# Fitting a helical minibinder to ribosomal protein bS16

How can a small helical protein grip a surface that mixes charged side chains, hydroxyl groups, exposed backbone and scattered nonpolar patches? Burying a polar group costs it its contact with water, so the binder must offer something in return. The target here is small ribosomal subunit protein bS16 from Leptospira, and the binder has 73 residues.

Target sequence: MVKIRLQRTGAKNNPHYRVVAADARSPRDGKFIDILGHYHPAEVKSQTVLDKEKILGWLSKGAQPTGTVLNLIKHEGIWAEYKQSLKK

Starting binder: PSLKRIKRAFKRLLREVDMEDDDRMITKDIIDLIEEAEEEGGEGSKSYAKMQRVSKPLLDSPDYGKKFKKFLN

Folding the sequences together gives this model.
């Protein structure tokens, strides 16, 4: 099973995360299949940068976003596009 | 609520809620920011502002937000 989840990359007290597609059995900080974006919640601007086309592709294949990632996908409008793509 | 109460509520969330790994990781980062804020003078500090921004998506979650509010009280 593939999950869309966060991998921590920032320094102490400056949390920065990479949004990745990874096998659910892989360790959080281990290998990932693909990089889908960045999440820097401590910043005032440009907190979230997501690759919409990659994310839509992984969602269509059944990848499961974690709770936080799902909130990011919804906030960026990608979830709505995914749901619209399920309609014909 | 004081920084001590906020920190205790997040620590309780880590201990008592079956959080996904990502959410656990973010919660630990929030606690680190609270501790930094305590050293920087509390609610007026840069770390306090960072903590508020980092925590908002977690606390807006129905799964964690309700439990956090309960633990805060």
């Amino acid at each position: 099973m593939v999950k869309i989840r966060l991998q921590r990359t920032g320094a102490k007290n400056n949390p920065h995360y990479r949004v990745v597609a990874a096998d659910a059995r892989s360790p959080r900080d281990g290998k990932f299949i693909d990089i889908l974006g960045h999440y820097h919640p401590a910043e005032v601007k440009s907190q979230t940068v997501l690759d919409k086309e990659k994310i839509l592709g992984w969602l269509s294949k059944g990848a499961q976003p974690t709770g936080t990632v799902l909130n990011l996908i919804k906030h960026e409008g990608i979830w709505a596009e995914y749901k619209q793509s399920l309609k014909k | 609520p004081s920084l001590k109460r906020i920190k205790r509520a997040f620590k309780r969330l880590l201990r008592e809620v079956d959080m996904e790994d990502d959410d656990r990781m973010i919660t630990k980062d929030i606690i680190d920011l609270i501790e930094e804020a305590e050293e920087e003078g509390g609610e007026g500090s840069k770390s306090y502002a960072k903590m508020q921004r980092v925590s908002k998506p977690l606390l807006d979650s129905p799964d964690y937000g309700k439990k956090f509010k309960k633990f805060l009280n």

All structures and outcomes below are computed predictions, and none has been checked by experiment. Each round mutates the parent sequence, meaning the best binder so far.

## Round 1: Lys50Glu

Problem: What follows when Lys50Glu reverses a charge in binder helix 3?

Solution: Predicted binding is about the same, and the parent sequence stays. Glu50 loses lysine's hydrogen bond to the backbone of target Asn13 but still rests against target Ala42, suggesting that the bond is dispensable.

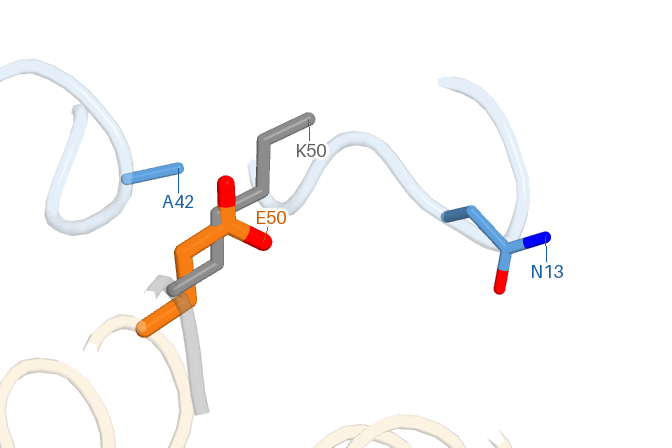
Lys50Glu, with the old side chain gray, the new one orange, and target Asn13 and Ala42 blue. The close-ups each come from a single predicted structure, whose polar contacts are dashed; the text counts only contacts that most of the models share.

## Round 2: Lys50Arg and Arg53Asn

Problem: How do Lys50Arg and Arg53Asn fare together in helix 3?

Solution: Predicted affinity hardly moves, so neither is kept. Arg50 reproduces lysine's contacts. Asn53 trades arginine's contacts with target Ala42 and Val44 for hydrogen bonds to target Tyr39 and the Pro41 backbone, perhaps an even exchange.

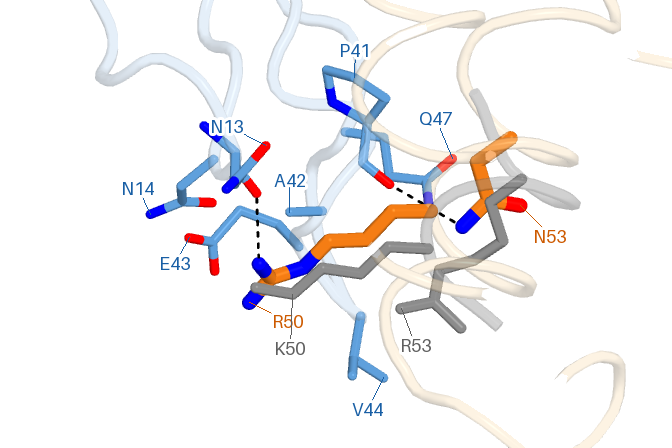
Lys50Arg and Arg53Asn with target Asn13, Pro41, Ala42 and Val44.

## Round 3: Asp22Asn and Met25Tyr

Problem: In helix 2, Asp22Asn removes a charge and Met25Tyr adds a ring. What happens?

Solution: The predicted loss is large, and the pair is dropped. In the parent sequence, Asp22 hydrogen-bonds to target Thr66 and the Leu6 backbone, while Met25 lies against target Leu6, Arg8, Tyr17 and Arg28. The mutant cannot be placed reliably, and either change could be responsible.

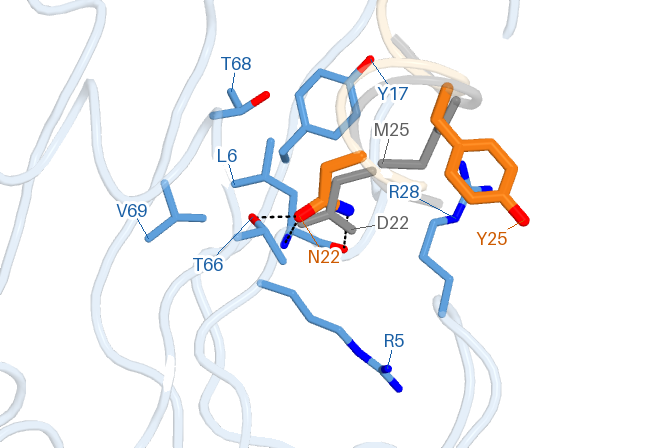
Asp22Asn and Met25Tyr with target Leu6, Tyr17 and Thr66.

## Round 4: Met25Tyr and Leu33Asn

Problem: What if Met25Tyr comes with Leu33Asn, farther along helix 2?

Solution: Predicted binding is weaker, so both are discarded. Leu33 originally touches target Asn13 and Pro15. Polar asparagine may cover that proline poorly, or tyrosine may not fit methionine's space, but the mutant's position is too uncertain to tell.

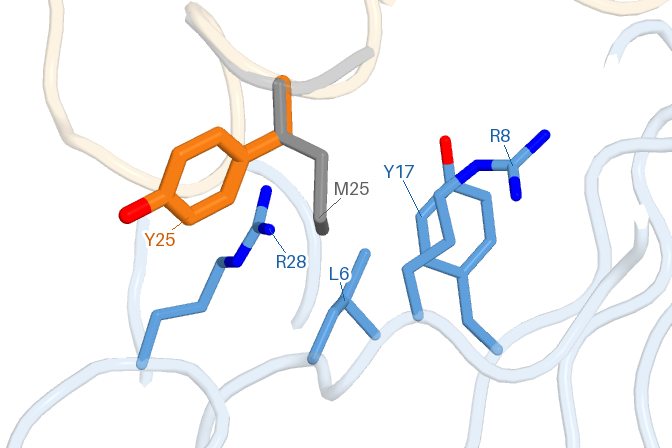
Met25Tyr with target Leu6, Arg8, Tyr17 and Arg28.

## Round 5: Asp22Trp and Met25Gln

Problem: Asp22Trp adds bulk to helix 2 and Met25Gln adds polarity. What is the result?

Solution: Predicted affinity falls sharply, and the parent sequence stands. No dependable complex emerges. Tryptophan probably cannot reproduce aspartate's hydrogen bonds, and glutamine may suit target Leu6 and Tyr17 less well than methionine does.

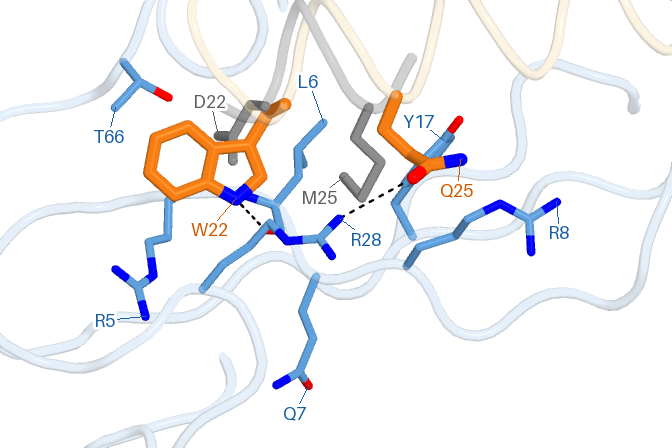
Asp22Trp and Met25Gln with target Arg5, Leu6, Tyr17 and Thr66.

## Round 6: Glu20Lys and Lys50Tyr

Problem: How does Glu20Lys, in the loop before helix 2, combine with Lys50Tyr?

Solution: This is expected to be a much weaker binder and is set aside. Glu20 normally touches target Thr66 and hydrogen-bonds to the Gly67 backbone. Lysine's side chain cannot accept that bond, though with paired mutations and no trustworthy placement, the cause remains open.

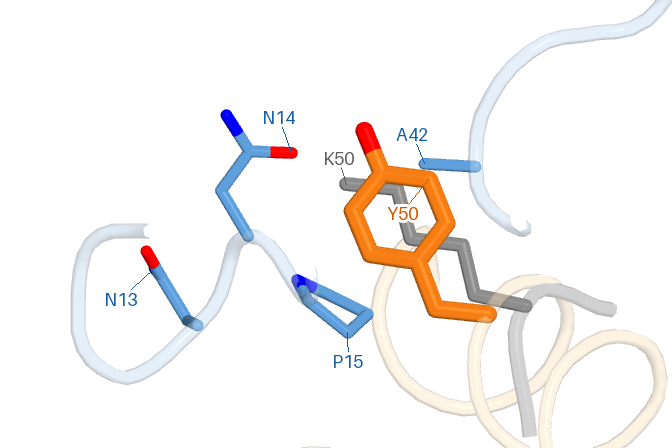
Lys50Tyr with target Asn13, Asn14, Pro15 and Ala42.

## Round 7: Asp29Pro and Arg53Lys

Problem: What do Asp29Pro in helix 2 and Arg53Lys in helix 3 bring?

Solution: They bring a predicted loss and are not kept. Pro29 still touches target Pro15 but lacks aspartate's salt bridge to target Arg8 and hydrogen bond to Tyr17; it may also strain the helix. Lys53 gives up arginine's bond to the target's Ala42 backbone and only grazes that loop.

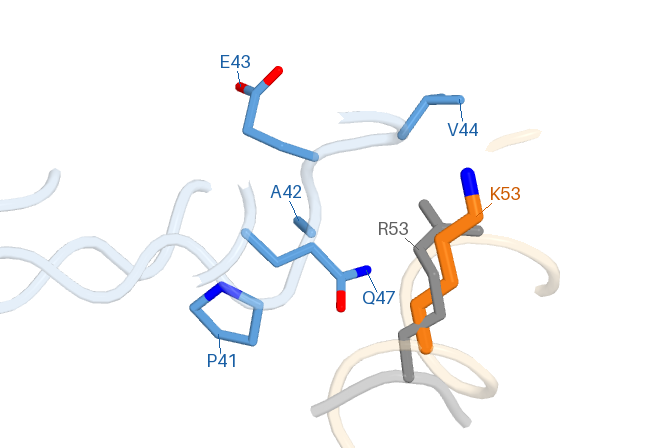
Arg53Lys with target Pro41, Ala42, Glu43 and Val44.

## Round 8: Asp32Leu and Glu36Arg

Problem: What happens when Asp32Leu and Glu36Arg replace acids in helix 2?

Solution: Predicted binding is essentially unchanged, and the parent sequence remains. Leu32 gains contact with target Lys12, while Arg36 loses glutamate's hydrogen bond to target Asn13. These effects may cancel, or both may be small.

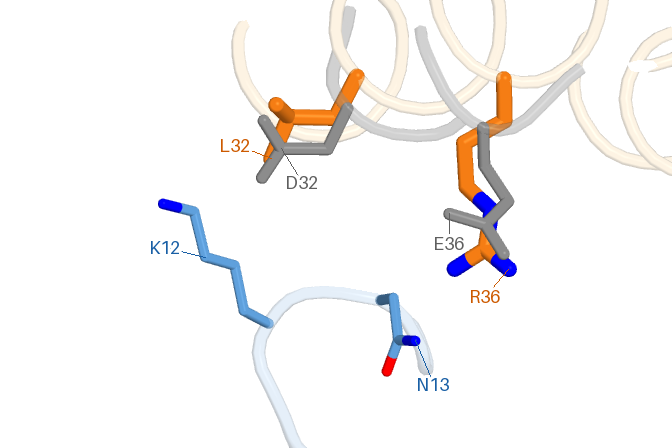
Asp32Leu and Glu36Arg with target Lys12 and Asn13.

## Round 9: Asp22Tyr

Problem: What does Asp22Tyr do on its own?

Solution: Predicted affinity falls steeply, so aspartate stays. This mutation alone leaves the binder without a reliable placement. The site by target Leu6 and Thr66 seems to favor a small hydrogen-bond acceptor, and nearby target Arg5 may reward a negative charge.

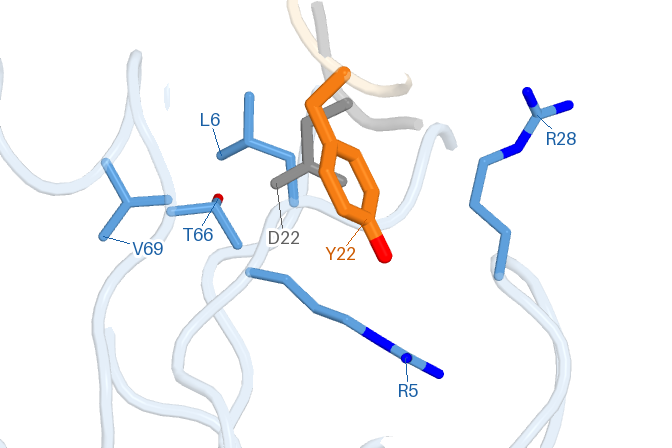
Asp22Tyr with target Arg5, Leu6 and Thr66.

## Round 10: Asp22Gly and Val54Ile

Problem: Asp22Gly removes a side chain, while Val54Ile enlarges one in helix 3. What is the balance?

Solution: The design is expected to be a weaker binder and is dropped. Gly22 loses aspartate's hydrogen bonds and scarcely reaches target Leu6. Ile54 keeps target Pro41 and exchanges Ala42 for Pro15 and Tyr17, which apparently does not compensate.

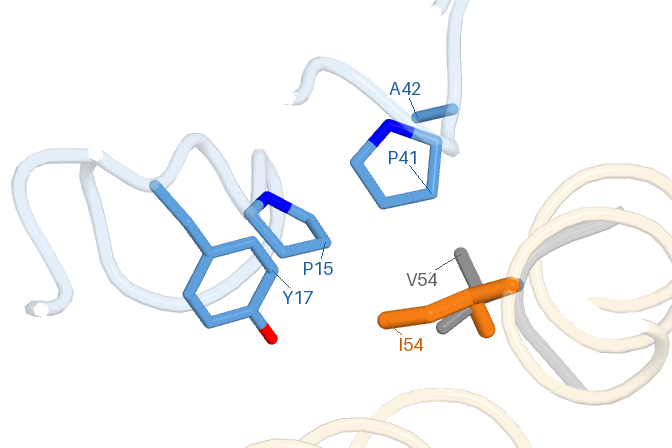
Val54Ile with target Pro15, Tyr17, Pro41 and Ala42.

## Round 11: Asp22Pro and Met25Gln

Problem: How does the binder fare with Asp22Pro and Met25Gln?

Solution: Predicted binding is far weaker, and neither is retained. The bound arrangement is uncertain, but proline cannot supply aspartate's side-chain hydrogen bonds. Glutamine's share is unknown, since it again accompanies the loss of Asp22.

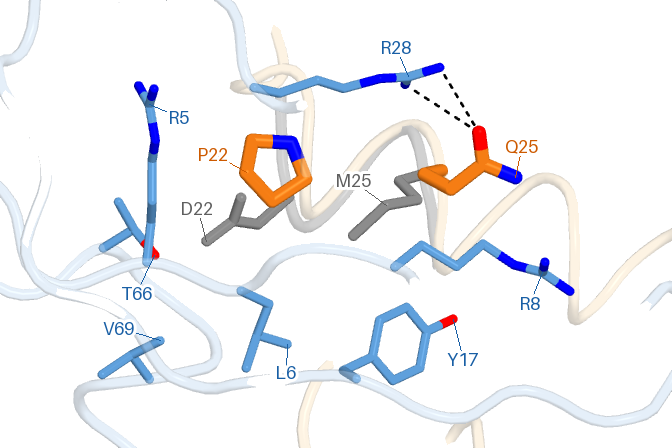
Asp22Pro and Met25Gln with target Leu6, Arg8, Tyr17 and Thr66.

## Round 12: Asp22Phe and Met25Trp

Problem: What if Asp22Phe and Met25Trp make both positions aromatic?

Solution: A large predicted loss leaves the parent sequence in place. No clear binding geometry is found. Rings on neighboring helical turns might crowd target Leu6, although removing Asp22 could suffice.

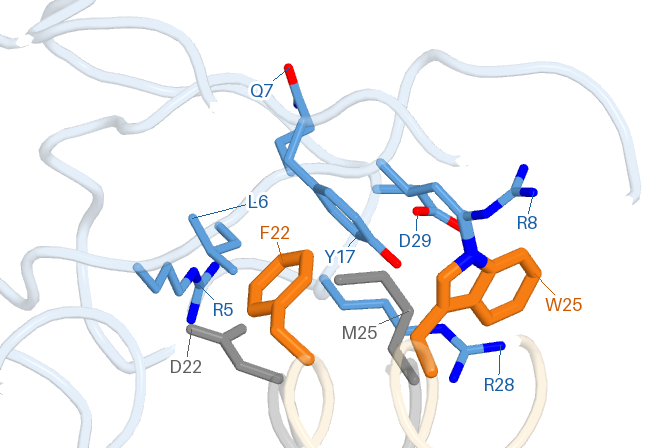
Asp22Phe and Met25Trp with target Arg5, Leu6, Tyr17 and Arg28.

## Round 13: Ser61Gln

Problem: Ser61Gln lengthens a polar side chain in the loop after helix 3. What follows?

Solution: Predicted affinity rises, and Gln61 joins the parent sequence. Serine only brushes target Asn71, whereas glutamine hydrogen-bonds to target Thr68, plausibly thanks to its longer reach. Binder Arg53 also settles against target Ala42.

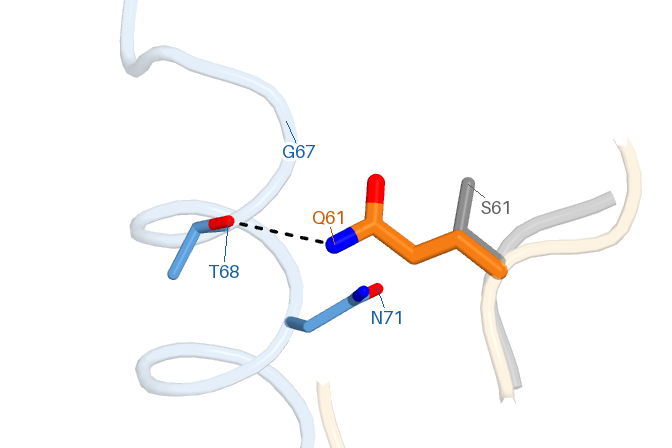
Ser61Gln with target Gly67, Thr68 and Asn71.

## Round 14: Ile26Val and Leu33Met

Problem: What comes of the nonpolar swaps Ile26Val and Leu33Met in helix 2?

Solution: Predicted binding is weaker, so both are rejected. Val26 touches target Tyr17 as isoleucine does. Met33 keeps target Pro15 but loses Asn13, and binder Arg53 loses its packing against target Ala42. Shape may matter here as well as hydrophobicity.

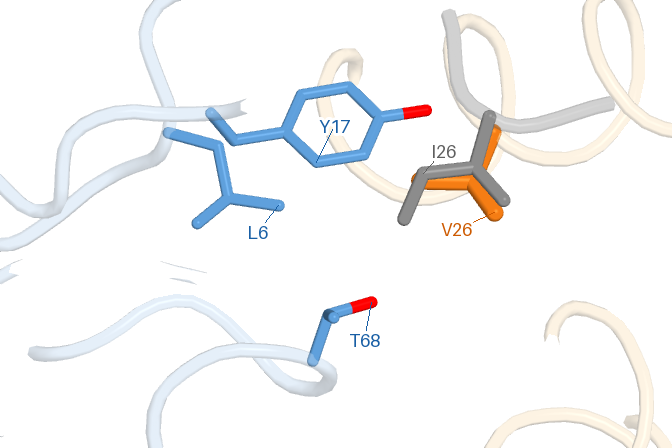
Ile26Val with target Leu6, Tyr17 and Thr68.

## Round 15: Asp29His and Lys50Arg

Problem: How does Asp29His in helix 2 fare alongside Lys50Arg in helix 3?

Solution: Predicted affinity falls a long way, and the pair is discarded. His29 hydrogen-bonds to target Arg8, Tyr17 and the Ala11 backbone, but the salt bridge to Arg8 is gone. Arg50 matches lysine's contacts, and binder Glu36 loses its bond to target Asn13. Added contacts may be a poor substitute for the charge pair.

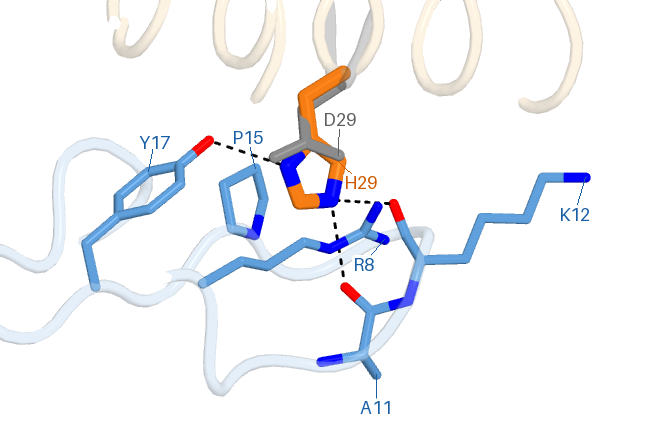
Asp29His with target Arg8, Ala11, Lys12, Pro15 and Tyr17.

## Round 16: Glu36Gln and Lys50Arg

Problem: What if Lys50Arg comes with Glu36Gln, which neutralizes an acid in helix 2?

Solution: The result is a predicted gain, and both enter the parent sequence. Gln36 preserves the hydrogen bond to target Asn13. Arg50 keeps lysine's contacts and adds a hydrogen bond to target Asn14 and a salt bridge to Glu43. These may explain the gain, but arginine forms neither in rounds 2 and 15, so the credit belongs to the pair.

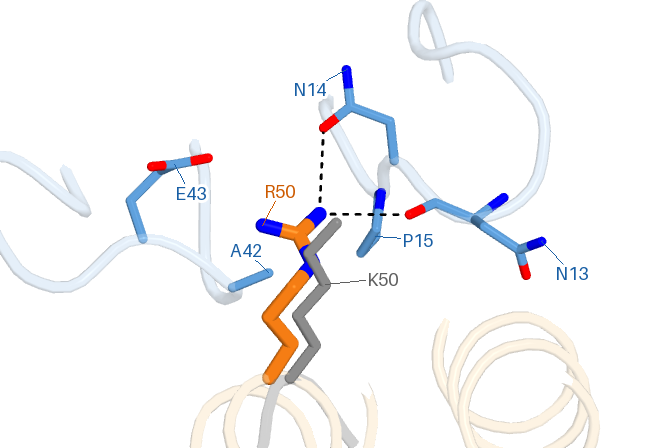
Lys50Arg with target Asn13, Asn14, Ala42 and Glu43.

## Round 17: Val54Tyr and Pro57Leu

Problem: Val54Tyr and Pro57Leu enlarge side chains on helix 3. What is the effect?

Solution: Predicted binding is much weaker, and neither is kept. Tyr54 adds contacts with target Pro15 and Tyr17. Leu57 meets target Tyr39, Thr68, Asn71 and Leu72, where proline only skims Tyr39. However, binder Leu33 leaves target Asn13 and Pro15, and binder Arg50 loses its bond to target Asn14. The bulk may disturb the existing fit.

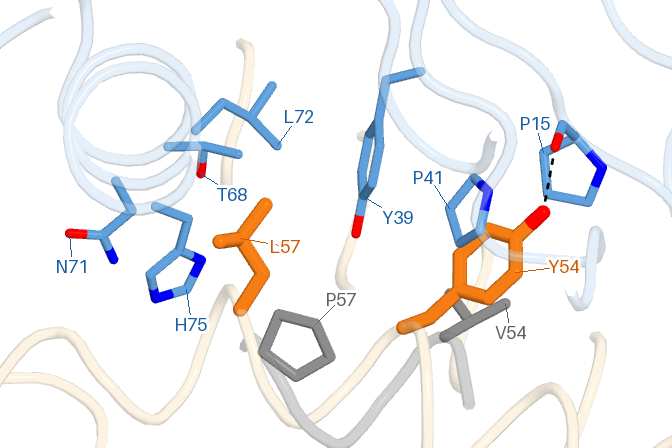
Val54Tyr and Pro57Leu with target Pro15, Tyr39, Pro41 and Asn71.

## Round 18: Asp22Leu and Asp32Trp

Problem: What happens when Asp22Leu and Asp32Trp make helix 2 more hydrophobic?

Solution: The predicted loss is severe, and the parent sequence holds. The mutant has no reliable placement. Asp32 makes little contact to begin with, so losing Asp22's hydrogen bonds is a plausible cause, though tryptophan may contribute.

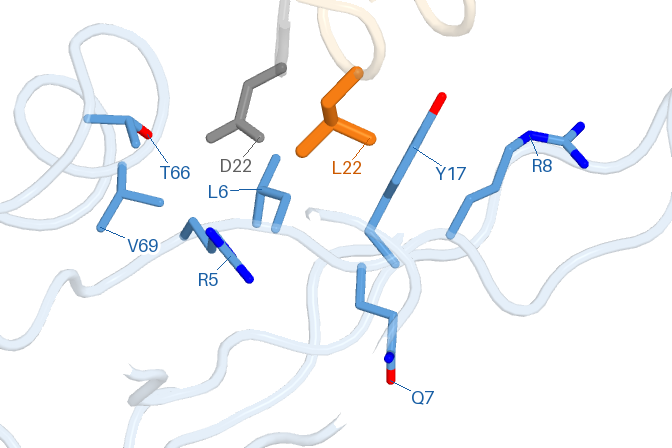
Asp22Leu with target Arg5, Leu6 and Thr66.

## Round 19: Asp23Met and Asp32Gln

Problem: What results when Asp23Met and Asp32Gln remove negative charges from helix 2?

Solution: This is expected to be a stronger binder, and both mutations are kept. Met23 gives up aspartate's hydrogen bond to target Thr68, and Gln32 remains on the fringe of target Lys12 and Asn13, so their own contacts do not explain the gain. It may be indirect: binder Glu20 now hydrogen-bonds to the side chain and backbone of target Thr68, which binder Asp22 also touches.

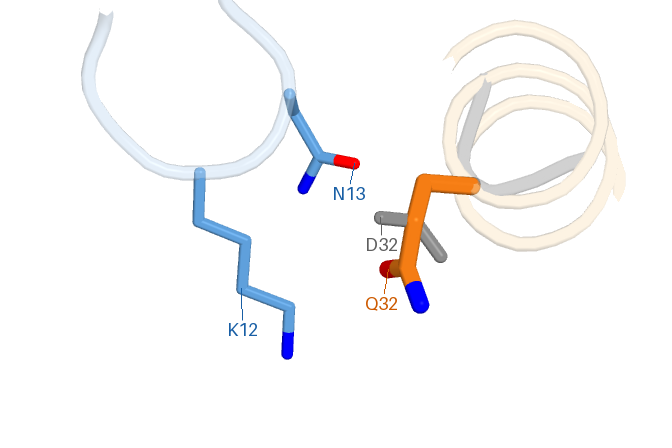
Asp32Gln with target Lys12 and Asn13.

## The combined mutations

The best design comes from round 19 and carries Asp23Met, Asp32Gln, Glu36Gln, Lys50Arg and Ser61Gln. Its predicted binding is far stronger than the starting binder's, and its interface is modelled with confidence.

Final binder: PSLKRIKRAFKRLLREVDMEDDMRMITKDIIQLIEQAEEEGGEGSKSYARMQRVSKPLLDQPDYGKKFKKFLN

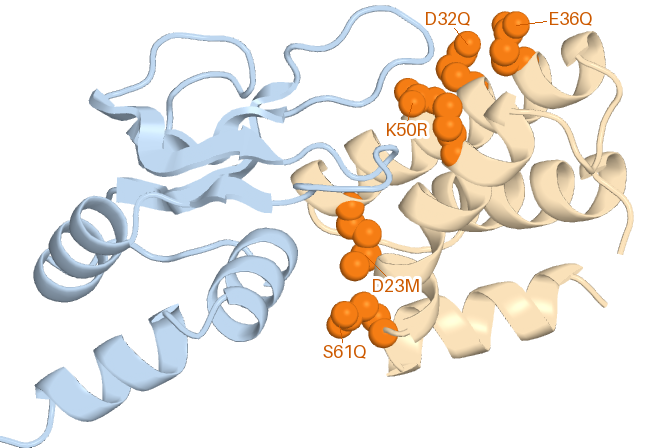
The final complex, with the target pale blue, the binder pale orange and the side chains that differ from the start as orange spheres.

## What this target wants

The predictions most clearly favor aspartate at binder position 22, bonded to target Thr66 and the Leu6 backbone. Every design replacing it loses predicted affinity, although only Asp22Tyr isolates the position. Paired mutations also support keeping binder Asp29 opposite target Arg8 and Tyr17, and binder Glu20 beside target Gly67 and Thr68.

Around these acids, the predictions favor the binder's existing nonpolar side chains, Met25, Ile26, Leu33 and Val54. Facing the target's loops, they favor long hydrogen-bonding ones: Gln36 together with Arg50, with Arg53 retained. Gln61 gives a predicted gain by itself, though its bond to target Thr68 is absent from the final interface. Neutral residues at binder positions 23 and 32 are favored as a pair.

The changes to avoid are those that remove the well-paired acids or add bulk at binder positions 54 and 57 together. On this surface, new contacts can accompany much weaker predicted binding when established ones are lost.